Mutating a nanobody against a bacterial ferredoxin subunit

The target was the ferredoxin subunit of a bacterial non-heme iron oxygenase.

Target sequence: MAEWVQATTVDAVPEGGGVEVTVNGRIVAVFRVGEEFFALDGICPHAGGPLGKGRLDGTVVTCPWHGWQFDVRTGEHCLNPNICQASFPVKVEDGKVFVQL

Starting nanobody, numbered sequentially along the chain: QVQLVESGGSLVQPGGSLRLSCAASGRTFRIKTMGWFRQAPGKEREFVAAIHVEGGATNYADSAKGRFTLSRDNTKNTVYLQMNSLKPDDTAVYYCAASRIANVPTSESDYKYWGQGTQVTVSS

Predicted complex (target, then binder):
């Protein structure tokens, strides 16, 4: 079983947006959609852009470098689902956001 | 296309146990979560339990906690539901479901692929 690691706090993630965090040496993007949280590998597969700093519209994040778009729940590229960013389970406990890497 | 095939449904006495299996085949590489829903006669289908296939994170409905245990065999793309201390209220058709969402969702709308169901009956 992969480990749960604290990535951030609820208050650190803006509703309708995301943050970039480092978790056990990995860059992880954590997104907040309503009261739900989602986590992707933070490095865009196109050119390494910071997905956690991208614009979030509903469940779709746009990489700020070249505009590639991914569903934050599945990690799938919106136009070519064979392109898939790694995605991770998230849980919230006591105002803390945990990811399972 | 992903195909899900359930097995293990049976008639069992109250207090008994059953183990359900769900084997996934086809284009399974995008499946992140597999789980179980159930539908009793005259009721809406409800979430039972689900597991993240790689990491093993789980969610259990309150009615399943402490009595039901998920496990997985990734070499066979199969998940198991061990059901103990069965009660008449557990009588239902149990459906395997799969999702491309890693966050182990509990809403049936988040599950894209479904099996045909296996009947579990708990009765004297």

None of these binders was made or tested, so every structure and binding effect is a prediction.

Mutant 1. With V53I and G55F in CDR2, the binder was predicted to outbind the starting design. Gly55 had offered only backbone hydrogen bonds, to the target's Ala2 and Gln100. Phe55 kept the first, gave up the second, and packed against the target's Ala2, Phe88, Pro89, Gln100 and Leu101. Position 53 made no lasting contact either way, so our likeliest explanation is the ring covering a largely nonpolar patch. This became the running best.

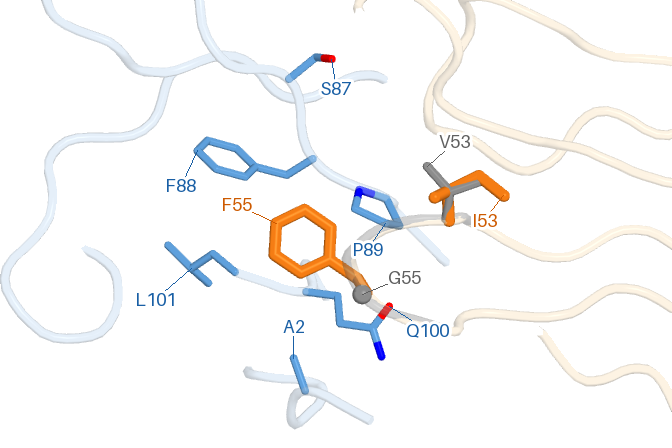
G55F and V53I near the target's Ala2, Phe88, Pro89 and Leu101, with old side chains gray, new ones orange and target residues blue. Throughout, dashed lines are the polar contacts of just the one model drawn; the text follows the consensus of the predictions, so the two can differ.

Mutant 2. Predicted binding strength for the T33V, R100H variant was higher than for the running best. In CDR3, His100 traded arginine's salt bridge with the target's Glu76 for a hydrogen bond and still rested on the target's Thr74. The binder's Arg30 now packed on Glu76, perhaps given room by the shorter neighbor. Position 33, in CDR1, had no steady contact before or after. We cannot divide the credit, and both mutations were carried forward.

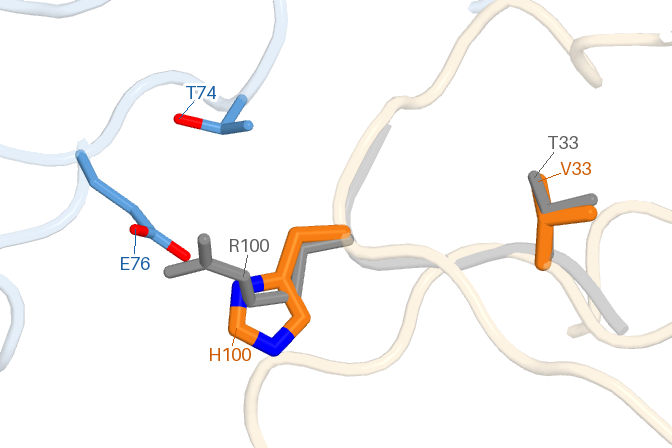
R100H and T33V with the target's Thr74 and Glu76.

Mutant 3. The R30Y, F55M, G56Y variant was predicted to bind far less strongly than the running best. In CDR1, Tyr30 lost the salt bridge to the target's Glu76, reaching its Pro81 backbone and Cys84 instead. Met55 held only the target's Pro89 and Gln100, suggesting that a flexible chain covered the patch less well than a ring. Tyr56 added contacts with the target's Met1 and Gln100, but the binder's Lys32 and Ala102 lost hydrogen bonds to the target backbone.

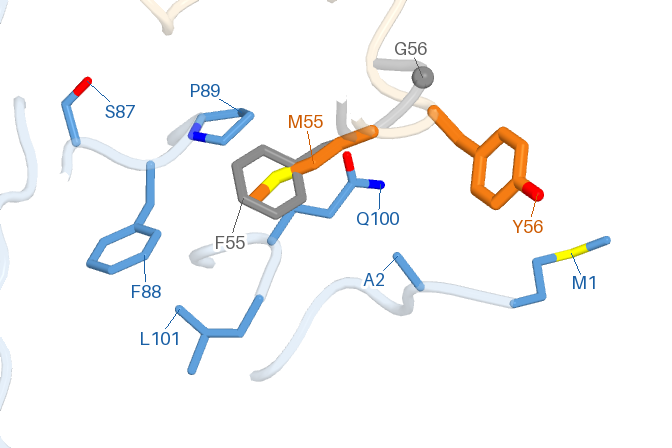
F55M and G56Y with the target's Met1, Phe88, Pro89 and Gln100.

Mutant 4. With G56L and A57P in CDR2, the binder appeared in the model to underperform the running best. Leu56 found no stable partner, where glycine had grazed the target's Met1. Pro57 kept alanine's packing on the target's Trp4 and Pro89 and added Gln100. Yet the binder's Phe55 stopped packing on Ala2, and Lys32 and Ala102 again lost their hydrogen bonds. Removing a glycine and adding a proline both restrict the backbone, which may have shifted the fit.

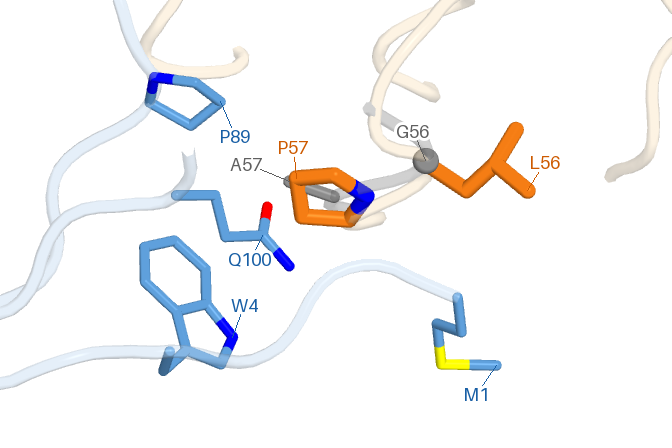
A57P and G56L with the target's Met1, Trp4, Pro89 and Gln100.

Mutant 5. Computed binding strength for the F55R, A102S, N103S variant was far lower than for the running best. Arg55 preserved the ring's contacts and added hydrogen bonds to the target's Gln100, but put a positive charge near the target's Arg26. Ser102 gained a hydrogen bond to the target's Ser87. Ser103, shorter than asparagine, lost the bonds to the target backbone at Phe37 and Val90. Repulsion and that lost anchor plausibly outweighed the additions.

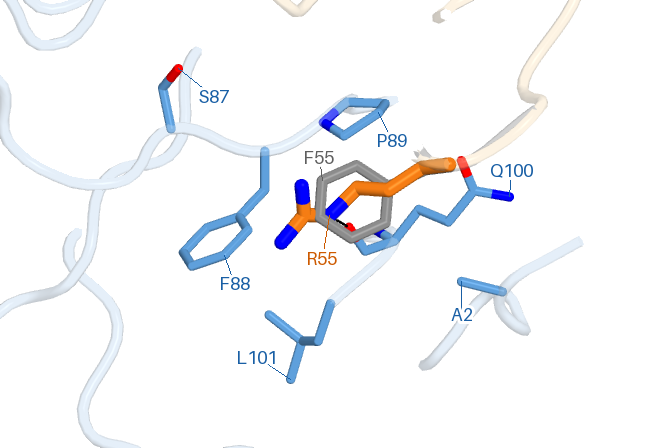
F55R with the target's Ala2, Phe88, Pro89, Gln100 and Leu101.

Mutant 6. The S99T, I101Y, P105T variant, all in CDR3, was predicted to bind more strongly than the running best. Ile101 had simply packed on the target's Arg73. Tyr101 also hydrogen-bonded to it and extended onto Thr74, as suits a ring with a polar tip. The binder's Lys32 gained a bond to the target's Ser87, while Asp110 lost its salt bridge to Arg73 and sat near the target's like-charged Glu36. Positions 99 and 105 made no steady contact, so tyrosine is the probable, though unproven, cause. All three mutations joined the running best.

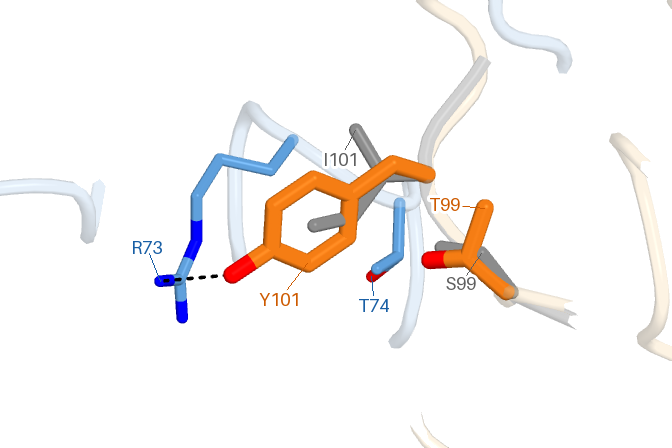
I101Y and S99T with the target's Arg73 and Thr74.

Mutant 7. With F55D, H100R and Y101K, the binder was predicted to fall far short of the running best. It had no reliable docked position, so we can only reason from the old contacts. Asp55 would bring a charge to the nonpolar patch, and Lys101 would face the target's positive Arg73. Arg100 had been compatible with docking earlier, making it the weaker suspect.

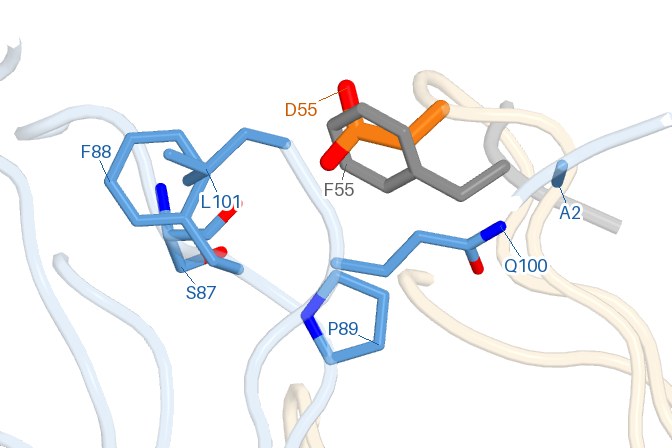
F55D with the target's Ala2, Phe88, Pro89 and Leu101.

Mutant 8. Modelled binding strength for the F55G, A102G variant was lower than for the running best. Gly55 merely brushed the target's Met1, Ala2 and Gln100. Gly102 kept its backbone hydrogen bond with the target's Arg73, but without alanine's methyl group it no longer packed on Ser87 and Phe88. Both mutations thus uncovered the target's Phe88, a plausible source of the loss.

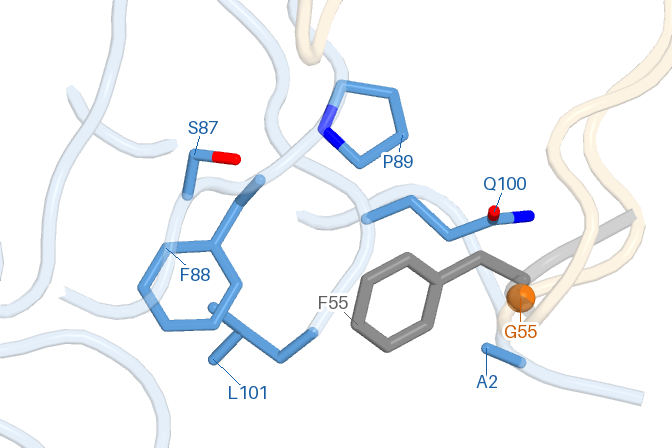
F55G with the target's Ala2, Phe88, Pro89 and Gln100.

Mutant 9. The R30S, F55G, N103G variant was expected to bind far less strongly than the running best. The model could not place it with confidence. The mutations removed the side chains that had packed on the target's Glu76 and Pro81, covered the nonpolar patch, and bonded to the Phe37 and Val90 backbone. Designs with Gly55 had docked before, so the other losses probably contributed.

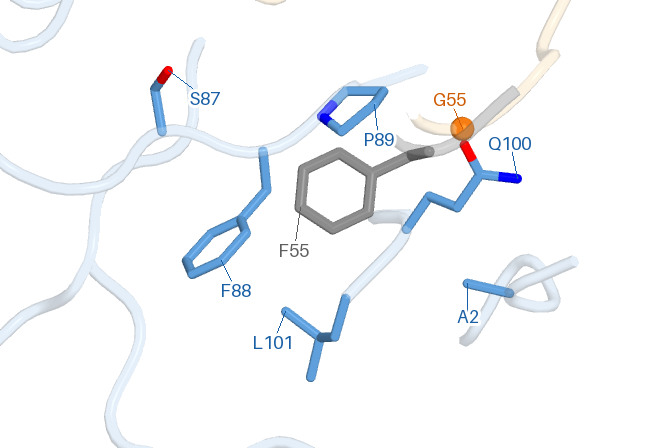
F55G with the target's Phe88, Pro89, Gln100 and Leu101.

Mutant 10. With Y101W, A102E and N103S in CDR3, the binder was predicted to underperform the running best by a wide margin. No trustworthy complex emerged. Trp101 lacked tyrosine's hydroxyl, Glu102 put a long charged chain where a methyl had met the target's Ser87 and Phe88, and Ser103 had earlier failed to reach the target backbone. Any of these could have mattered.

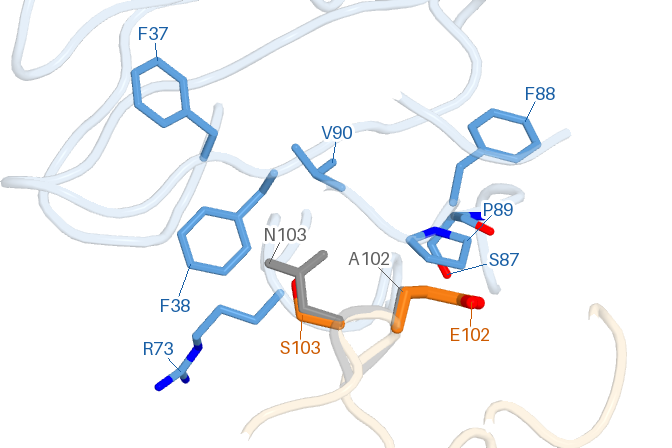
N103S and A102E, with the variant laid onto the earlier design's pose, near the target's Phe37, Ser87, Phe88 and Val90.

Mutant 11. Predicted binding strength for the K32L, A57G variant was far lower than for the running best. In CDR1, Lys32 had hydrogen-bonded to the target's Thr74 backbone and Ser87, which leucine's side chain cannot do. Gly57 lost alanine's packing on the target's Trp4 and its backbone bond to Gln100. Although the binder's Arg30 found new contacts, Phe55 slipped off the target's Phe88 and Leu101, suggesting that the damage spread.

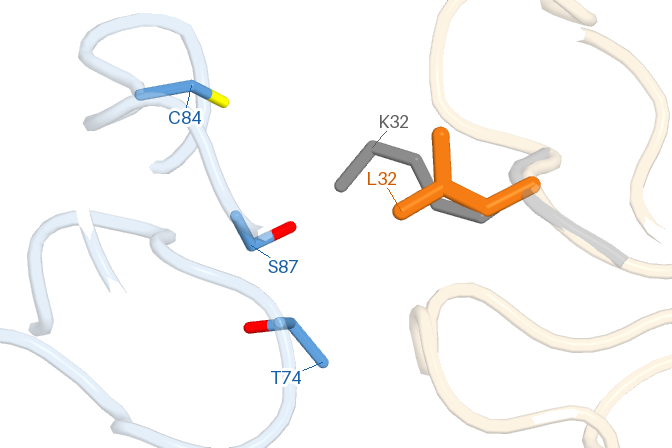
K32L with the target's Thr74, Cys84 and Ser87.

Mutant 12. The F55G, H100N variant was computed to bind less strongly than the running best. Asn100 reproduced histidine's packing on the target's Thr74 and hydrogen bond to Glu76, although the binder's Arg30 stopped packing on Glu76. Gly55 made only a backbone bond with the target's Ala2. The missing ring therefore looked like the main cost.

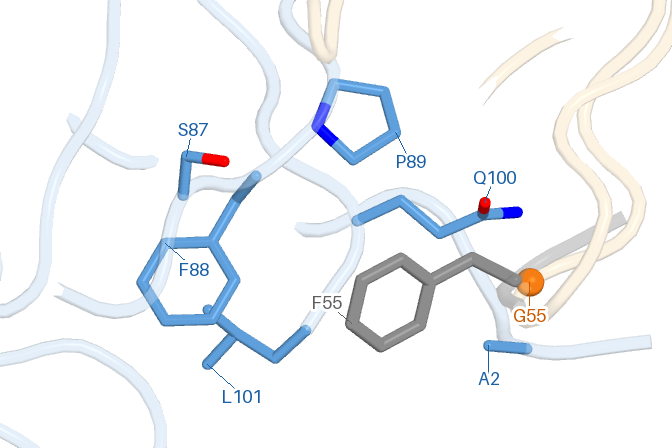
F55G with the target's Ala2, Phe88, Pro89 and Leu101.

Mutant 13. With F29Q, R30N and Y101E, the binder was predicted to roughly match the running best. Gln29 lost a faint contact with the target's Asn82, and Asn30 only skimmed Glu76 and Pro81. Glu101 gave up the target's Thr74 but packed on Arg73 and formed a salt bridge with it. Either that pairing offset the CDR1 losses, or those contacts mattered little. The running best stayed unchanged.

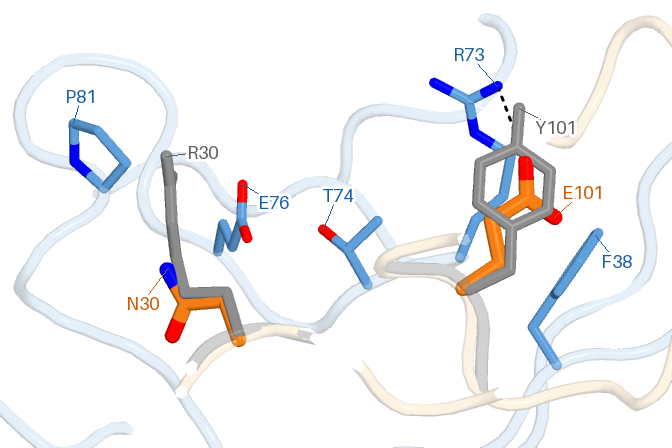
Y101E and R30N with the target's Arg73, Thr74, Glu76 and Pro81.

Mutant 14. Expected binding strength for the F55G, A57S, H100R variant was lower than for the running best. Gly55 again left the patch mostly bare, while Ser57 still packed on the target's Trp4 and hydrogen-bonded to Gln100. Arg100 regained its salt bridge with the target's Glu76 but did not pack on Thr74, and the binder's Arg30 moved its packing from Glu76 to Cys84. The salt bridge apparently could not make up for the ring.

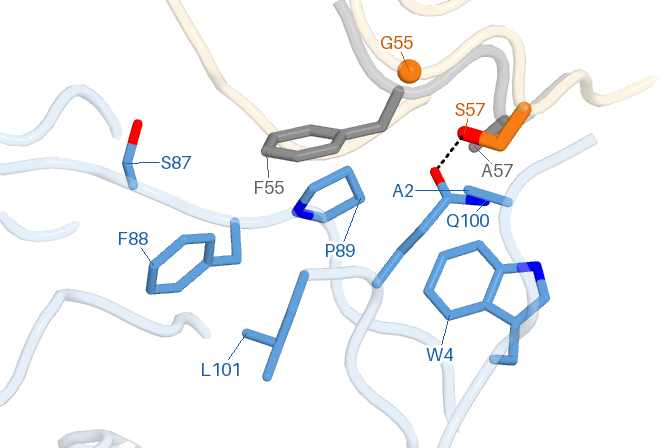
F55G and A57S with the target's Trp4, Phe88, Pro89 and Gln100.

Mutant 15. The F55G, A57S variant was predicted to bind less strongly than the running best. This was the previous mutant with His100 retained, so that loss had not required Arg100. Ser57 again held the target's Trp4 and Gln100, whereas Gly55 only grazed Ala2 and Gln100, which points once more to the absent phenylalanine.

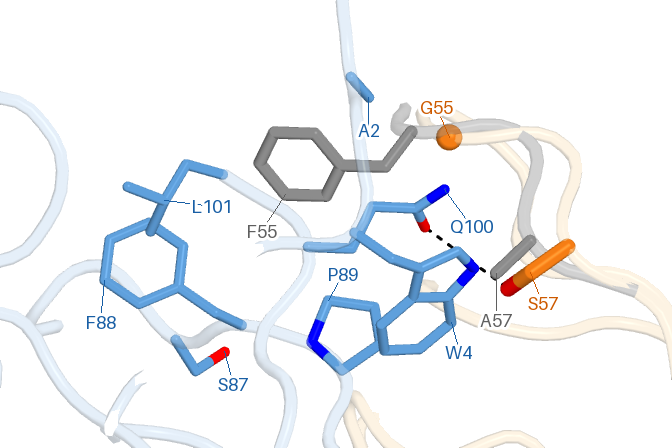
F55G and A57S with the target's Ala2, Trp4, Phe88 and Leu101.

Mutant 16. With K32F, A57S and H100N, the binder appeared in the model to underperform the running best severely. Phe32 lost lysine's hydrogen bonds and scarcely met the target's Thr74 and Ser87. Asn100 kept histidine's contacts. Ser57 bonded to the target's Gln100 but left Trp4, and the binder's Phe55 left Phe88. Ser57 and Asn100 had each appeared in milder losses, so we suspect a nonpolar residue was again unsuited to position 32.

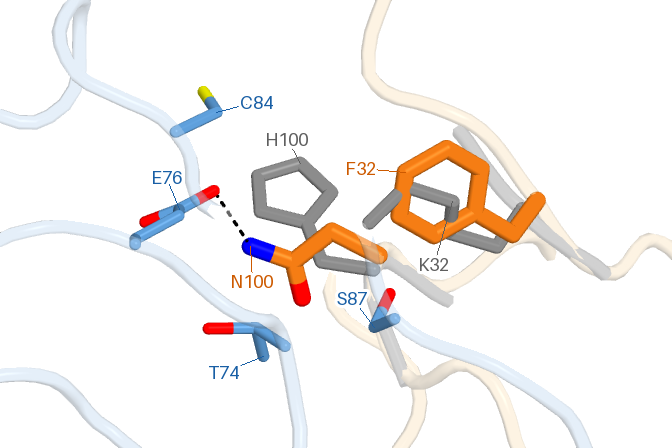
H100N and K32F with the target's Thr74, Glu76 and Ser87.

Mutant 17. Predicted binding strength for the H52F, F55Y, A102F variant was far lower than for the running best. Its placement was too uncertain to give contacts. His52, in CDR2, had packed on the target's Pro89, and Ala102 had sat against Ser87 and Phe88. A ring at 102 may not have fitted, but we cannot separate that from the change at 52 or the new hydroxyl at 55.

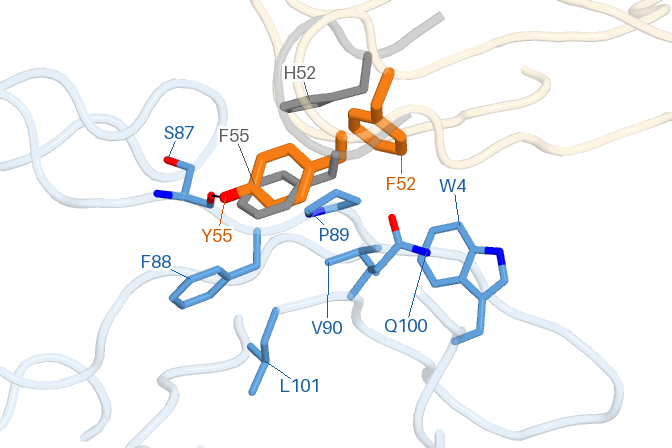
F55Y and H52F with the target's Trp4, Phe88, Pro89 and Leu101.

The overall best was mutant 6, carrying T33V, V53I, G55F, S99T, R100H, I101Y and P105T. It was predicted to bind far better than the start, with a confidently modelled interface.

Final sequence: QVQLVESGGSLVQPGGSLRLSCAASGRTFRIKVMGWFRQAPGKEREFVAAIHIEFGATNYADSAKGRFTLSRDNTKNTVYLQMNSLKPDDTAVYYCAATHYANVTTSESDYKYWGQGTQVTVSS

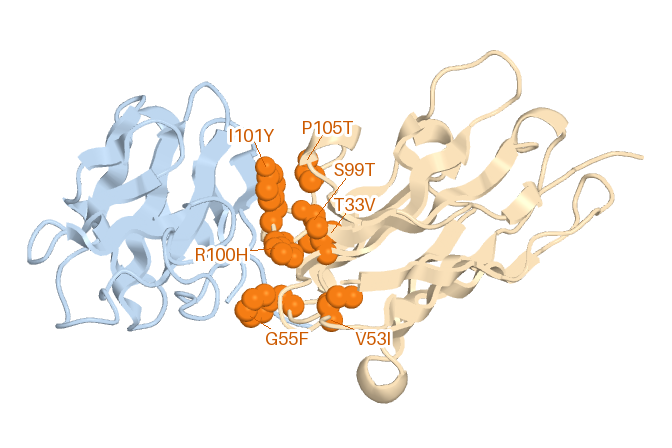
The whole final complex, with the target pale blue, the binder pale orange and side chains that differ from the start as orange spheres.

So what did this target want? Mutations always came in groups, which makes each preference an inference. The predictions favored phenylalanine at binder position 55, spread over the target's Ala2, Phe88, Pro89, Gln100 and Leu101. Around it they favored His52 on the target's Pro89, glycine at 56, and a small alanine at 57 against Trp4.

In CDR3, they favored histidine at 100 for the target's Thr74 and Glu76, and a partner for Arg73 at 101: tyrosine, or possibly glutamate. Position 102 suited alanine, and 103 an asparagine able to reach the target backbone at Phe37 and Val90. In CDR1, they favored Lys32 as a hydrogen-bond donor to the target's Thr74 and Ser87, while Arg30 seemed more negotiable.

The predictions argued against removing the ring or adding charge at 55, nonpolar residues at 32, a positive charge at 101, bulk at 102, and shortening 103.